# Side-chain changes in a minibinder against the RimM PRC barrel

The target is the PRC barrel domain of ribosome maturation factor RimM from *Pelobacter propionicus*. Its site spans strands and neighbouring loops, where hydrophobic side chains lie among charged ones.

Target sequence: EDEYYWCDLIGLEVATVEGMALGVLEEIFKAGSSDIYVVRGAGREYLIPAIADVIHSVDLEMGRMLITPLEGL

The binder has 72 residues and meets the site with two helices.

Starting sequence: QSQDERDFEAFQEALARIRAVIDDYRRKRDAARSSGGSTRDPEREVERRLDALAPEYDELYERVLEARARRQ

Predicted structure:
């Protein structure tokens, strides 16, 4: 099971699988069976659904999350 | 207009609704904090509203991802 405590996720650096840095995971909202991660960086905010097709990997040792973003977030 | 284009437009509308709910929560949270009050009520409300919107948002996100993968 790939569950993480929210306190372990808040503060992670978030990037796309292509290597584009998006920012830092600053908030998490519970949204039914999944969560929504709020990522902020460079004056932008991304609302990422925490579903398997989107969240590529979480590396708590490196402090990094990789995602597959959609155009137009 | 193709089905992929319709799905992307629906996704953008669903995202806008999610964002509006979160923005409304933030205003209520900030007001409660300024008065020294609890944020419990706004927190419960945002979870309820997001729970109602999430199934459509998640489904549309998946459809748009699948369409993107087909173009690669």
């Amino acid at each position: 099971e790939d569950e993480y405590y929210w306190c372990d996720l808040i503060g992670l650096e978030v990037a796309t699988v292509e290597g584009m840095a998006l920012g830092v995971l600053e908030e998490i909202f519970k949204a039914g069976s999944s969560d929504i991660y709020v990522v902020r960086g460079a004056g932008r905010e991304y609302l990422i659904p925490a579903i398997a097709d989107v969240i590529h990997s979480v590396d708590l040792e490196m402090g990094r999350m990789l995602i597959t973003p959609l155009e137009g977030l | 207009q193709s089905q992929d284009e319709r799905d992307f437009e629906a996704f953008q509308e669903a995202l806008a609704r999610i964002r509006a709910v979160i923005d409304d929560y933030r205003r209520k949270r900030d007001a409660a904090r300024s008065s020294g009050g609890s944020t419990r009520d706004p927190e419960r409300e945002v979870e309820r509203r997001l729970d109602a919107l999430a199934p459509e948002y998640d489904e549309l996100y998946e459809r748009v991802l699948e369409a993107r993968a087909r173009r690669q």

All structures and outcomes here are computed predictions, not experimental measurements. Each round alters the incumbent, the best design so far, and is compared with it.

## Round 1: p.Tyr57Phe and p.Arg68Gln

Together, p.Tyr57Phe and p.Arg68Gln in helix 2 are expected to enhance affinity greatly. Binder residue 57 loses its hydroxyl and its hydrogen bond to the target's Leu47 backbone, but still rests on target Pro49. Residue 68 trades a salt bridge with target Glu18 for hydrogen bonds to the backbone of Pro69 and Glu71 and contact with Leu70. A less polar ring and an amide suited to the loop backbone could both help. Both changes are carried forward.

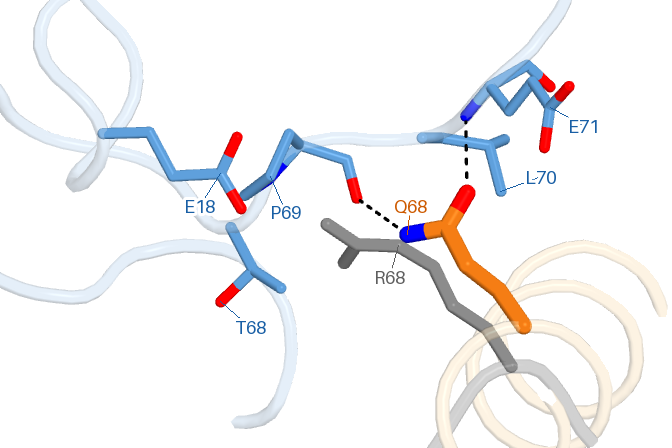
p.Arg68Gln, with the old side chain gray, the new one orange, and target Glu18, Pro69, Leu70 and Glu71 blue. Each close-up shows one of several predicted models, with close polar atoms joined by dashes; the text goes by what most predictions agree on, which may be fewer bonds.

## Round 2: p.Leu65Ala

With p.Leu65Ala in helix 2, predicted binding is reduced. Leucine lies against target Leu70, which alanine hardly reaches. The lost hydrophobic cover probably outweighs a new contact between binder Ile18 and target Leu47. The incumbent stands.

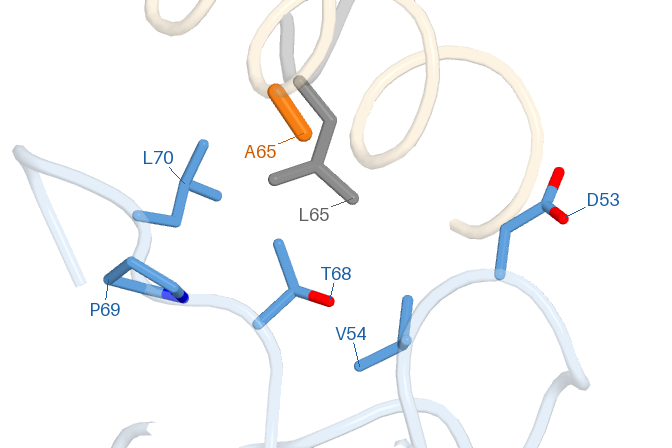
p.Leu65Ala near target Asp53, Val54 and Leu70.

## Round 3: p.Asp58Ala

The helix 2 change p.Asp58Ala leaves predicted binding essentially unchanged. Alanine gives up the hydrogen bond to target Ser34 but still touches Ile51, while binder Phe57 gains contact with target Ile36. The bond may be worth little, or its loss may be offset. The change is not kept.

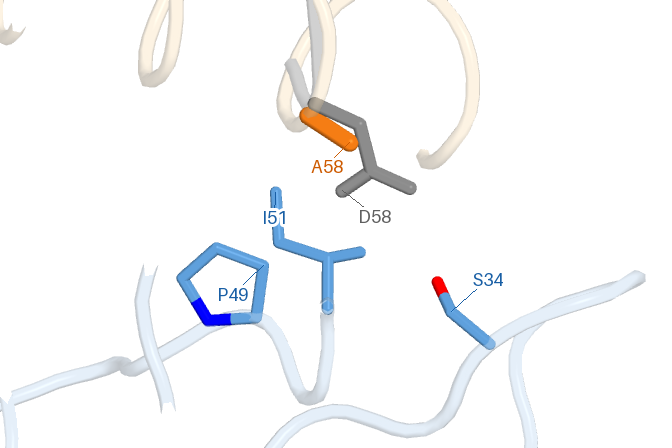
p.Asp58Ala beside target Ser34, Pro49 and Ile51.

## Round 4: p.Tyr61Lys

The p.Tyr61Lys variant is predicted to bind more weakly. This helix 2 tyrosine sits among target Pro49, Val54, Leu70 and Leu73, whereas lysine hydrogen-bonds to target Ser34 and the Ala31 backbone. The binder shifts, and helix 1 loses contacts with target Ile36 and Leu47. A charged chain appears to be a poor substitute for a ring in this hydrophobic patch, and Tyr61 stays.

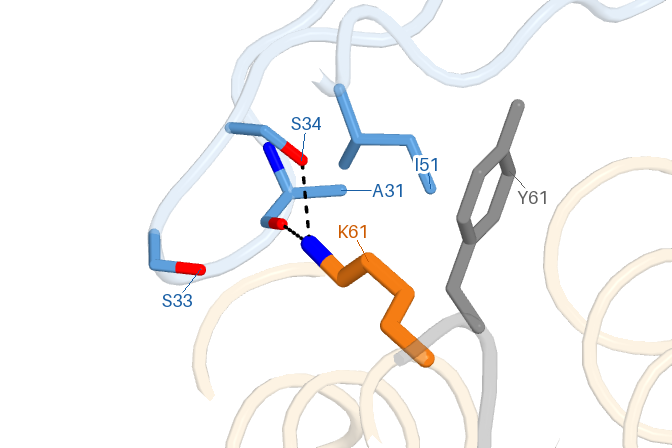
p.Tyr61Lys near target Ala31, Ser34 and Ile51, with the old binder superimposed on the new pose.

## Round 5: p.Leu15Gln

The predicted effect of p.Leu15Gln in helix 1 is slightly positive. Glutamine only grazes target Leu47, where leucine made firm contact, and binder Ile22 also parts from that residue. These losses do not explain the gain. The variant becomes the incumbent.

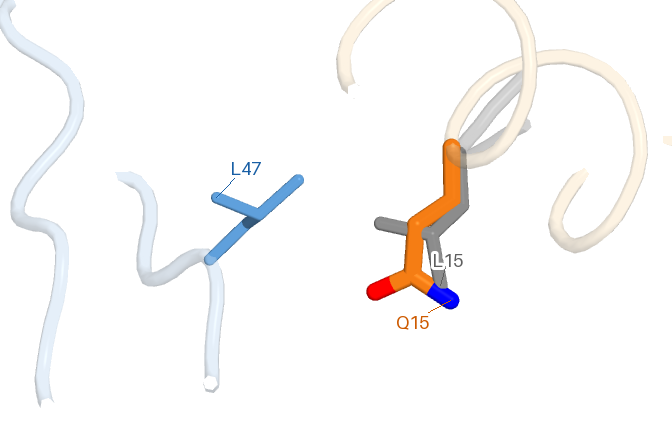
p.Leu15Gln beside target Leu47.

## Round 6: p.Asp58Asn and p.Glu62Asn

Combining p.Asp58Asn and p.Glu62Asn in helix 2 has a neutral predicted effect. Asn58 keeps the hydrogen bond to target Ser34 but leaves Ile51. Asn62 removes a negative charge near target Asp53, yet scarcely reaches it or Ile51. Reduced repulsion may balance reduced packing. Neither change is kept.

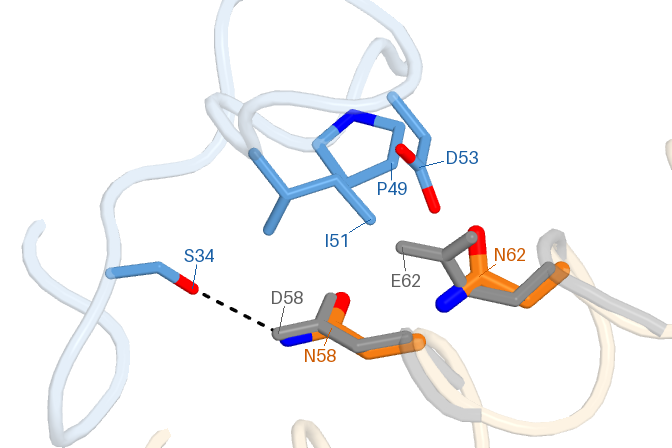
p.Asp58Asn and p.Glu62Asn with target Ser34, Ile51 and Asp53.

## Round 7: p.Arg19Trp and p.Leu65Gln

With p.Arg19Trp and p.Leu65Gln, predicted binding is about the same. In helix 1, tryptophan forfeits a salt bridge with target Glu45 and spreads over Val38, Glu45 and Leu47. Gln65 meets target Thr68 instead of Leu70. The changes could each be neutral or could cancel, and the incumbent remains.

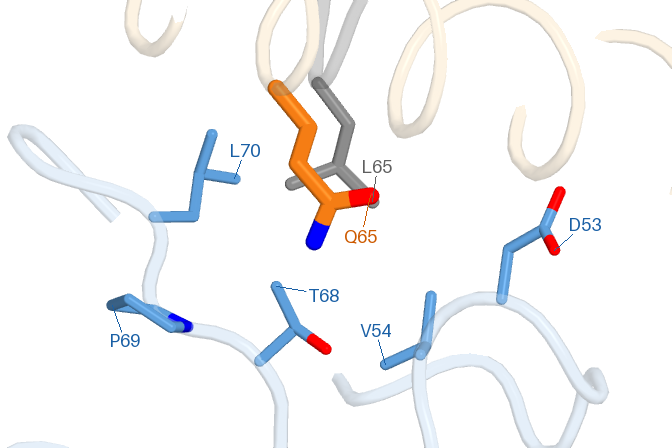
p.Leu65Gln near target Thr68, Pro69 and Leu70.

## Round 8: p.Asp58Val

The p.Asp58Val variant is predicted to bind slightly more tightly. The hydrogen bond to target Ser34 goes, and a branched hydrocarbon now meets target Ile51, plausibly a better partner than a carboxylate. Binder Phe57 also reaches target Ile36, although it did so without net benefit in rounds 3 and 6. Val58 is carried forward.

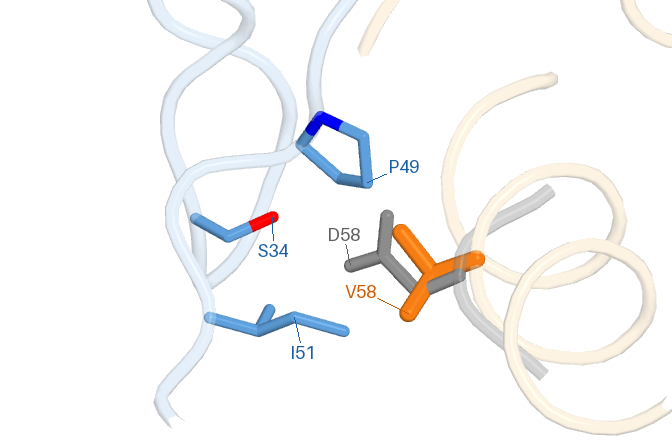
p.Asp58Val with target Ser34, Pro49 and Ile51.

## Round 9: p.Asp51Ala and p.Val58Ala

The helix 2 pair p.Asp51Ala and p.Val58Ala is inferior by the score. Binder residue 51 loses its hydrogen bond to the target's Gly32 backbone and touches Ala31 instead. Ala58 only brushes target Pro49 and Ile51, and binder Ala54 and Phe57 lose target Ala31 and Ile36, respectively. Either truncation could be responsible, and both are dropped.

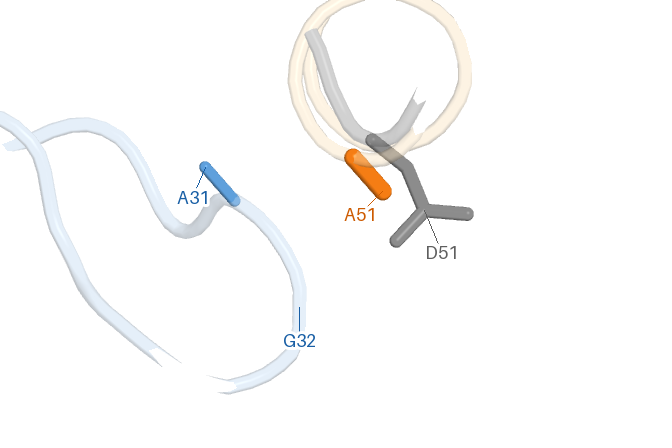
p.Asp51Ala beside target Ala31 and Gly32.

## Round 10: p.Ala54Tyr and p.Glu62Trp

Introducing p.Ala54Tyr and p.Glu62Trp into helix 2 is expected to leave affinity much as it is. Tyr54 extends beyond target Ala31 to Ile36 and Pro49, and hydrogen-bonds to Ser34 and the Asp35 backbone. Trp62 covers target Ile51 and Asp53 without glutamate's charge. However, binder Asp51, Phe57 and Val58 lose interactions with target Gly32, Ile36 and Ile51, respectively, so the rings may merely exchange old contacts for new. Neither is kept.

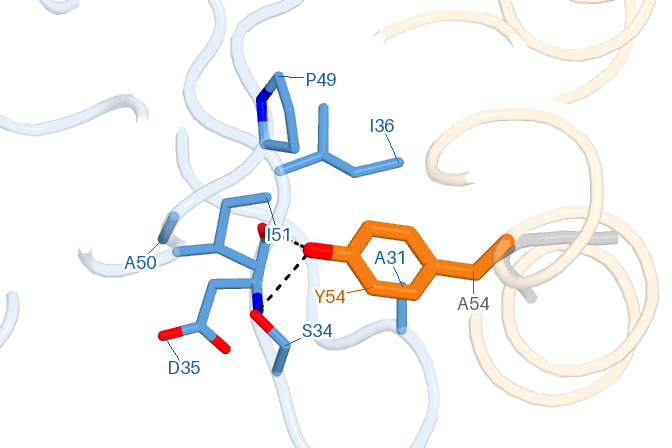
p.Ala54Tyr among target Ala31, Ser34, Asp35, Ile36 and Pro49.

## Round 11: p.Asp51Ala

On its own, p.Asp51Ala leaves predicted binding about level. Alanine makes only marginal contact with target Ala31 and Gly32, so aspartate's backbone hydrogen bond seems dispensable. This points to binder position 58 as the likelier cause of the loss in round 9. The incumbent keeps Asp51.

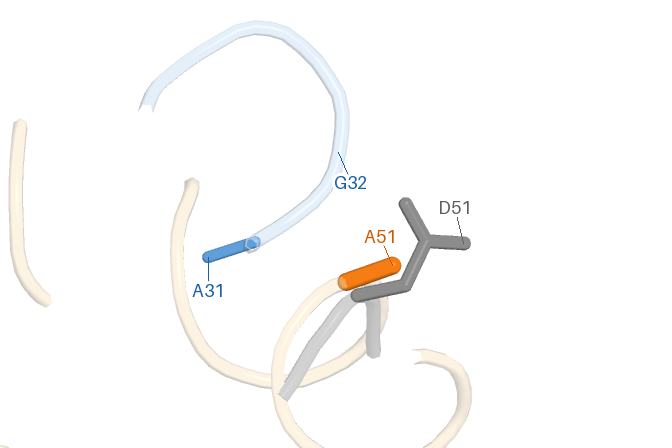
p.Asp51Ala with target Ala31 and Gly32.

## Round 12: p.Gln68Arg

The reversion p.Gln68Arg is expected to reduce affinity slightly. Arginine regains the salt bridge with target Glu18 and keeps the backbone hydrogen bond to Pro69, but loses that to Glu71. Glutamine apparently fits this loop a little better and is retained. The small difference suggests that p.Tyr57Phe supplies much of the gain in round 1, although the surrounding sequence now differs.

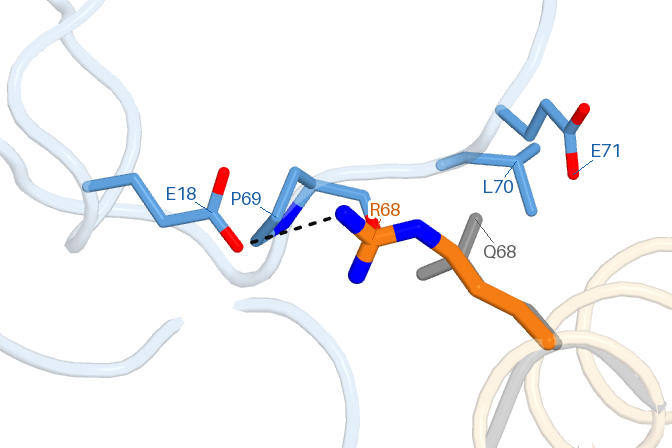
p.Gln68Arg near target Glu18, Pro69 and Glu71.

## Round 13: p.Val58Ala

The predicted effect of p.Val58Ala alone is negative. Alanine still touches target Ile51, but binder Phe57 loses target Ile36. Valine's extra bulk may fill this region better and steady the adjacent ring, though round 3 shows that alanine can coexist with that contact. Val58 stays.

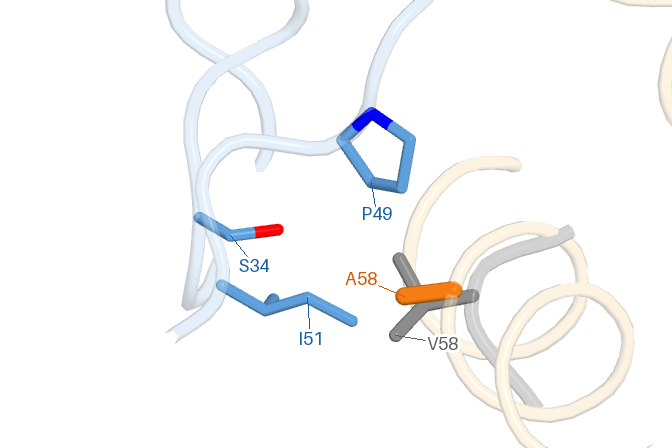
p.Val58Ala beside target Ser34, Pro49 and Ile51.

## Round 14: p.Glu62Arg and p.Leu65Ala

A binder carrying p.Glu62Arg and p.Leu65Ala is predicted to bind more weakly. Arg62 replaces repulsion from target Asp53 with a salt bridge and stays against Ile51, while Ala65 nearly loses target Leu70. Given round 2, the truncation is the probable cause, and the new charge pair does not rescue it. Both changes are discarded.

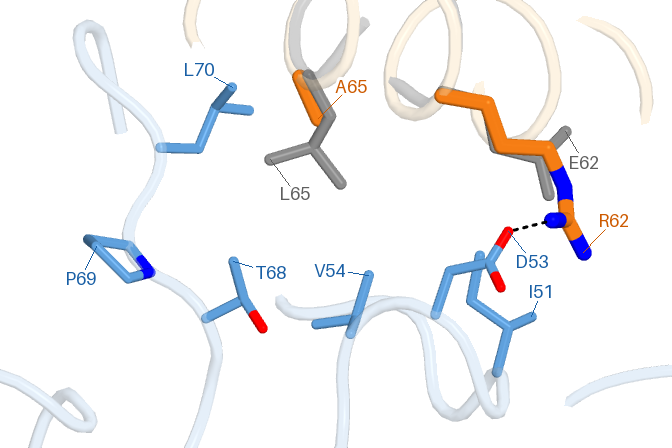
p.Glu62Arg and p.Leu65Ala with target Ile51, Asp53 and Leu70.

## Round 15: p.Tyr61Asp

Predicted binding is reduced by p.Tyr61Asp. Aspartate keeps contact with target Pro49 but not Val54 or Leu70. Further away, binder Ile18, Val46 and Glu47 lose target Leu47, Phe29 and Lys30, respectively. As with lysine, replacing the ring with a charge seems to loosen the wider interface. The incumbent stands.

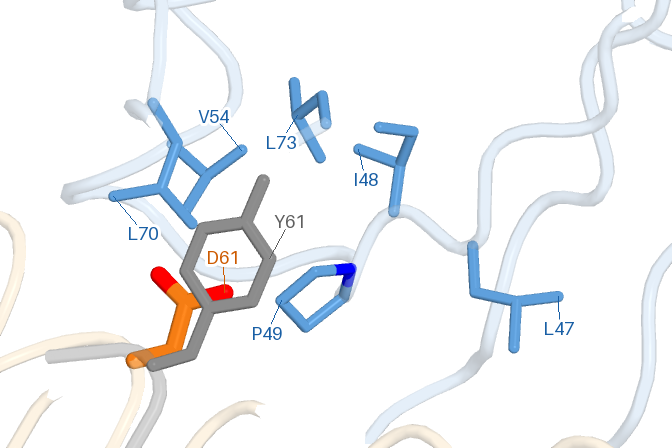
p.Tyr61Asp among target Pro49, Val54, Leu70 and Leu73.

## Round 16: p.Arg26Tyr

The helix 1 change p.Arg26Tyr is about equal by the score. Arginine forms salt bridges with target Glu27 and Glu45 but lies near the like-charged Arg40. Tyrosine hydrogen-bonds to target Glu27 and Arg40 and leans on Phe29. The arrangements appear comparable on this mixed surface, and Arg26 remains.

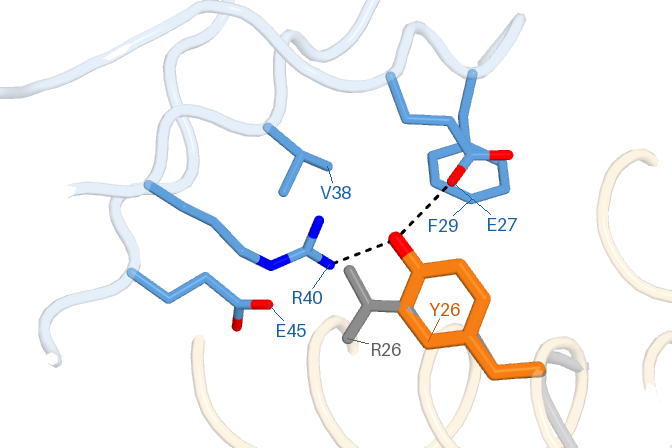
p.Arg26Tyr with target Glu27, Phe29, Arg40 and Glu45.

## Round 17: p.Ser35Arg and p.Leu65Ala

Pairing p.Ser35Arg with p.Leu65Ala is expected to reduce affinity. Binder residue 35, in helix 1, has no persistent target contact in either form. Ala65 again falls almost out of reach of target Leu70, the likeliest cause. Binder Arg19 also loses its salt bridge to target Glu45, and Phe57 its contact with target Ile36. Neither change is kept.

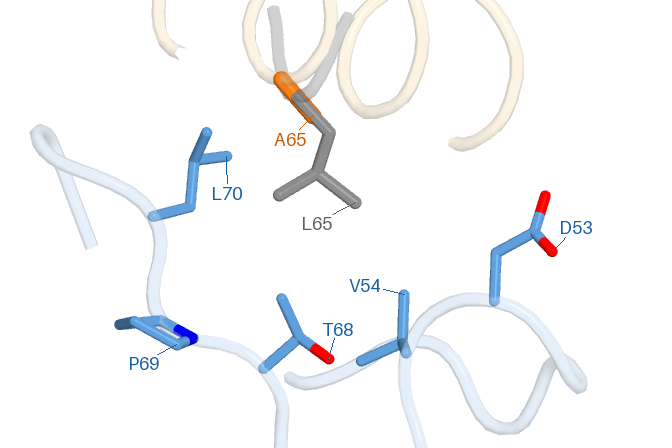
p.Leu65Ala with target Val54, Thr68 and Leu70.

## Round 18: p.Val64Tyr

For p.Val64Tyr in helix 2, the predicted effect is negative. Tyrosine keeps valine's contact with target Leu70 and reaches Glu71, hydrogen-bonding to its backbone, while binder Gln68 stops packing against that residue. The ring may crowd its neighbour, though the contacts explain the loss only in part. Val64 stays.

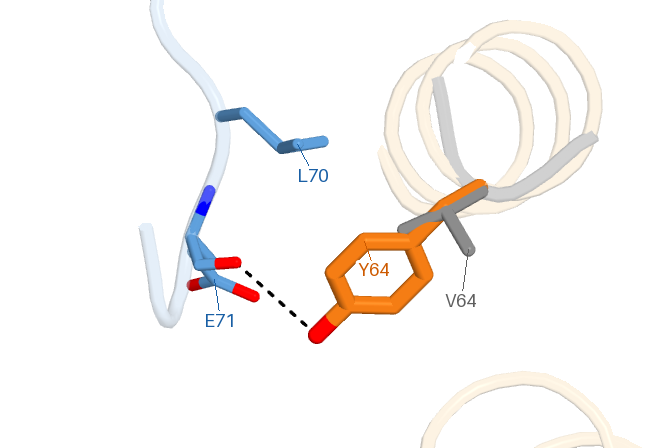
p.Val64Tyr beside target Leu70 and Glu71.

## The design with p.Leu15Gln, p.Tyr57Phe, p.Asp58Val and p.Arg68Gln

The incumbent from round 8 ranks highest overall and is predicted to bind far more tightly than the start.

Final sequence: QSQDERDFEAFQEAQARIRAVIDDYRRKRDAARSSGGSTRDPEREVERRLDALAPEFVELYERVLEAQARRQ

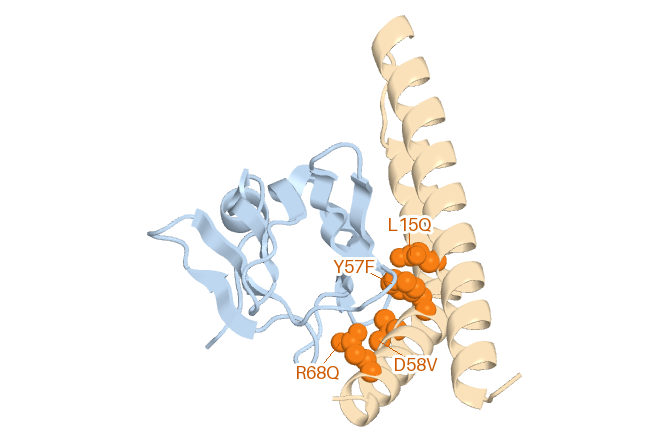
The final complex, with the target pale blue, the binder pale orange, and side chains that differ from the start as orange spheres.

## What the predictions favor

The predictions favor a hydrophobic face on helix 2. Binder Phe57 covers target Ile36, Leu47 and Pro49, and the ring of Tyr61 sits among target Pro49, Val54 and Leu70. Aliphatic side chains complete this face, with Val58 against target Ile51, and Val64 and Leu65 against target Leu70. At position 68, glutamine bonding to the target's loop backbone is slightly preferred to arginine.

On helix 1, glutamine is slightly favored over leucine at position 15. Binder Ile18 covers target Ile36 and Leu47, and binder Ile22 and Tyr25 join Val46 and Leu50 of helix 2 around target Phe29, although these positions are untested. Binder arginines pair with target Glu27 and Glu45, but tyrosine serves about as well at position 26.

In the binder, the predictions disfavor lysine or aspartate at 61, alanine in place of Val58 or Leu65, and tyrosine at 64. Extra hydrogen bonds, salt bridges or large rings bring no predicted gain in these variants when existing packing is lost alongside them.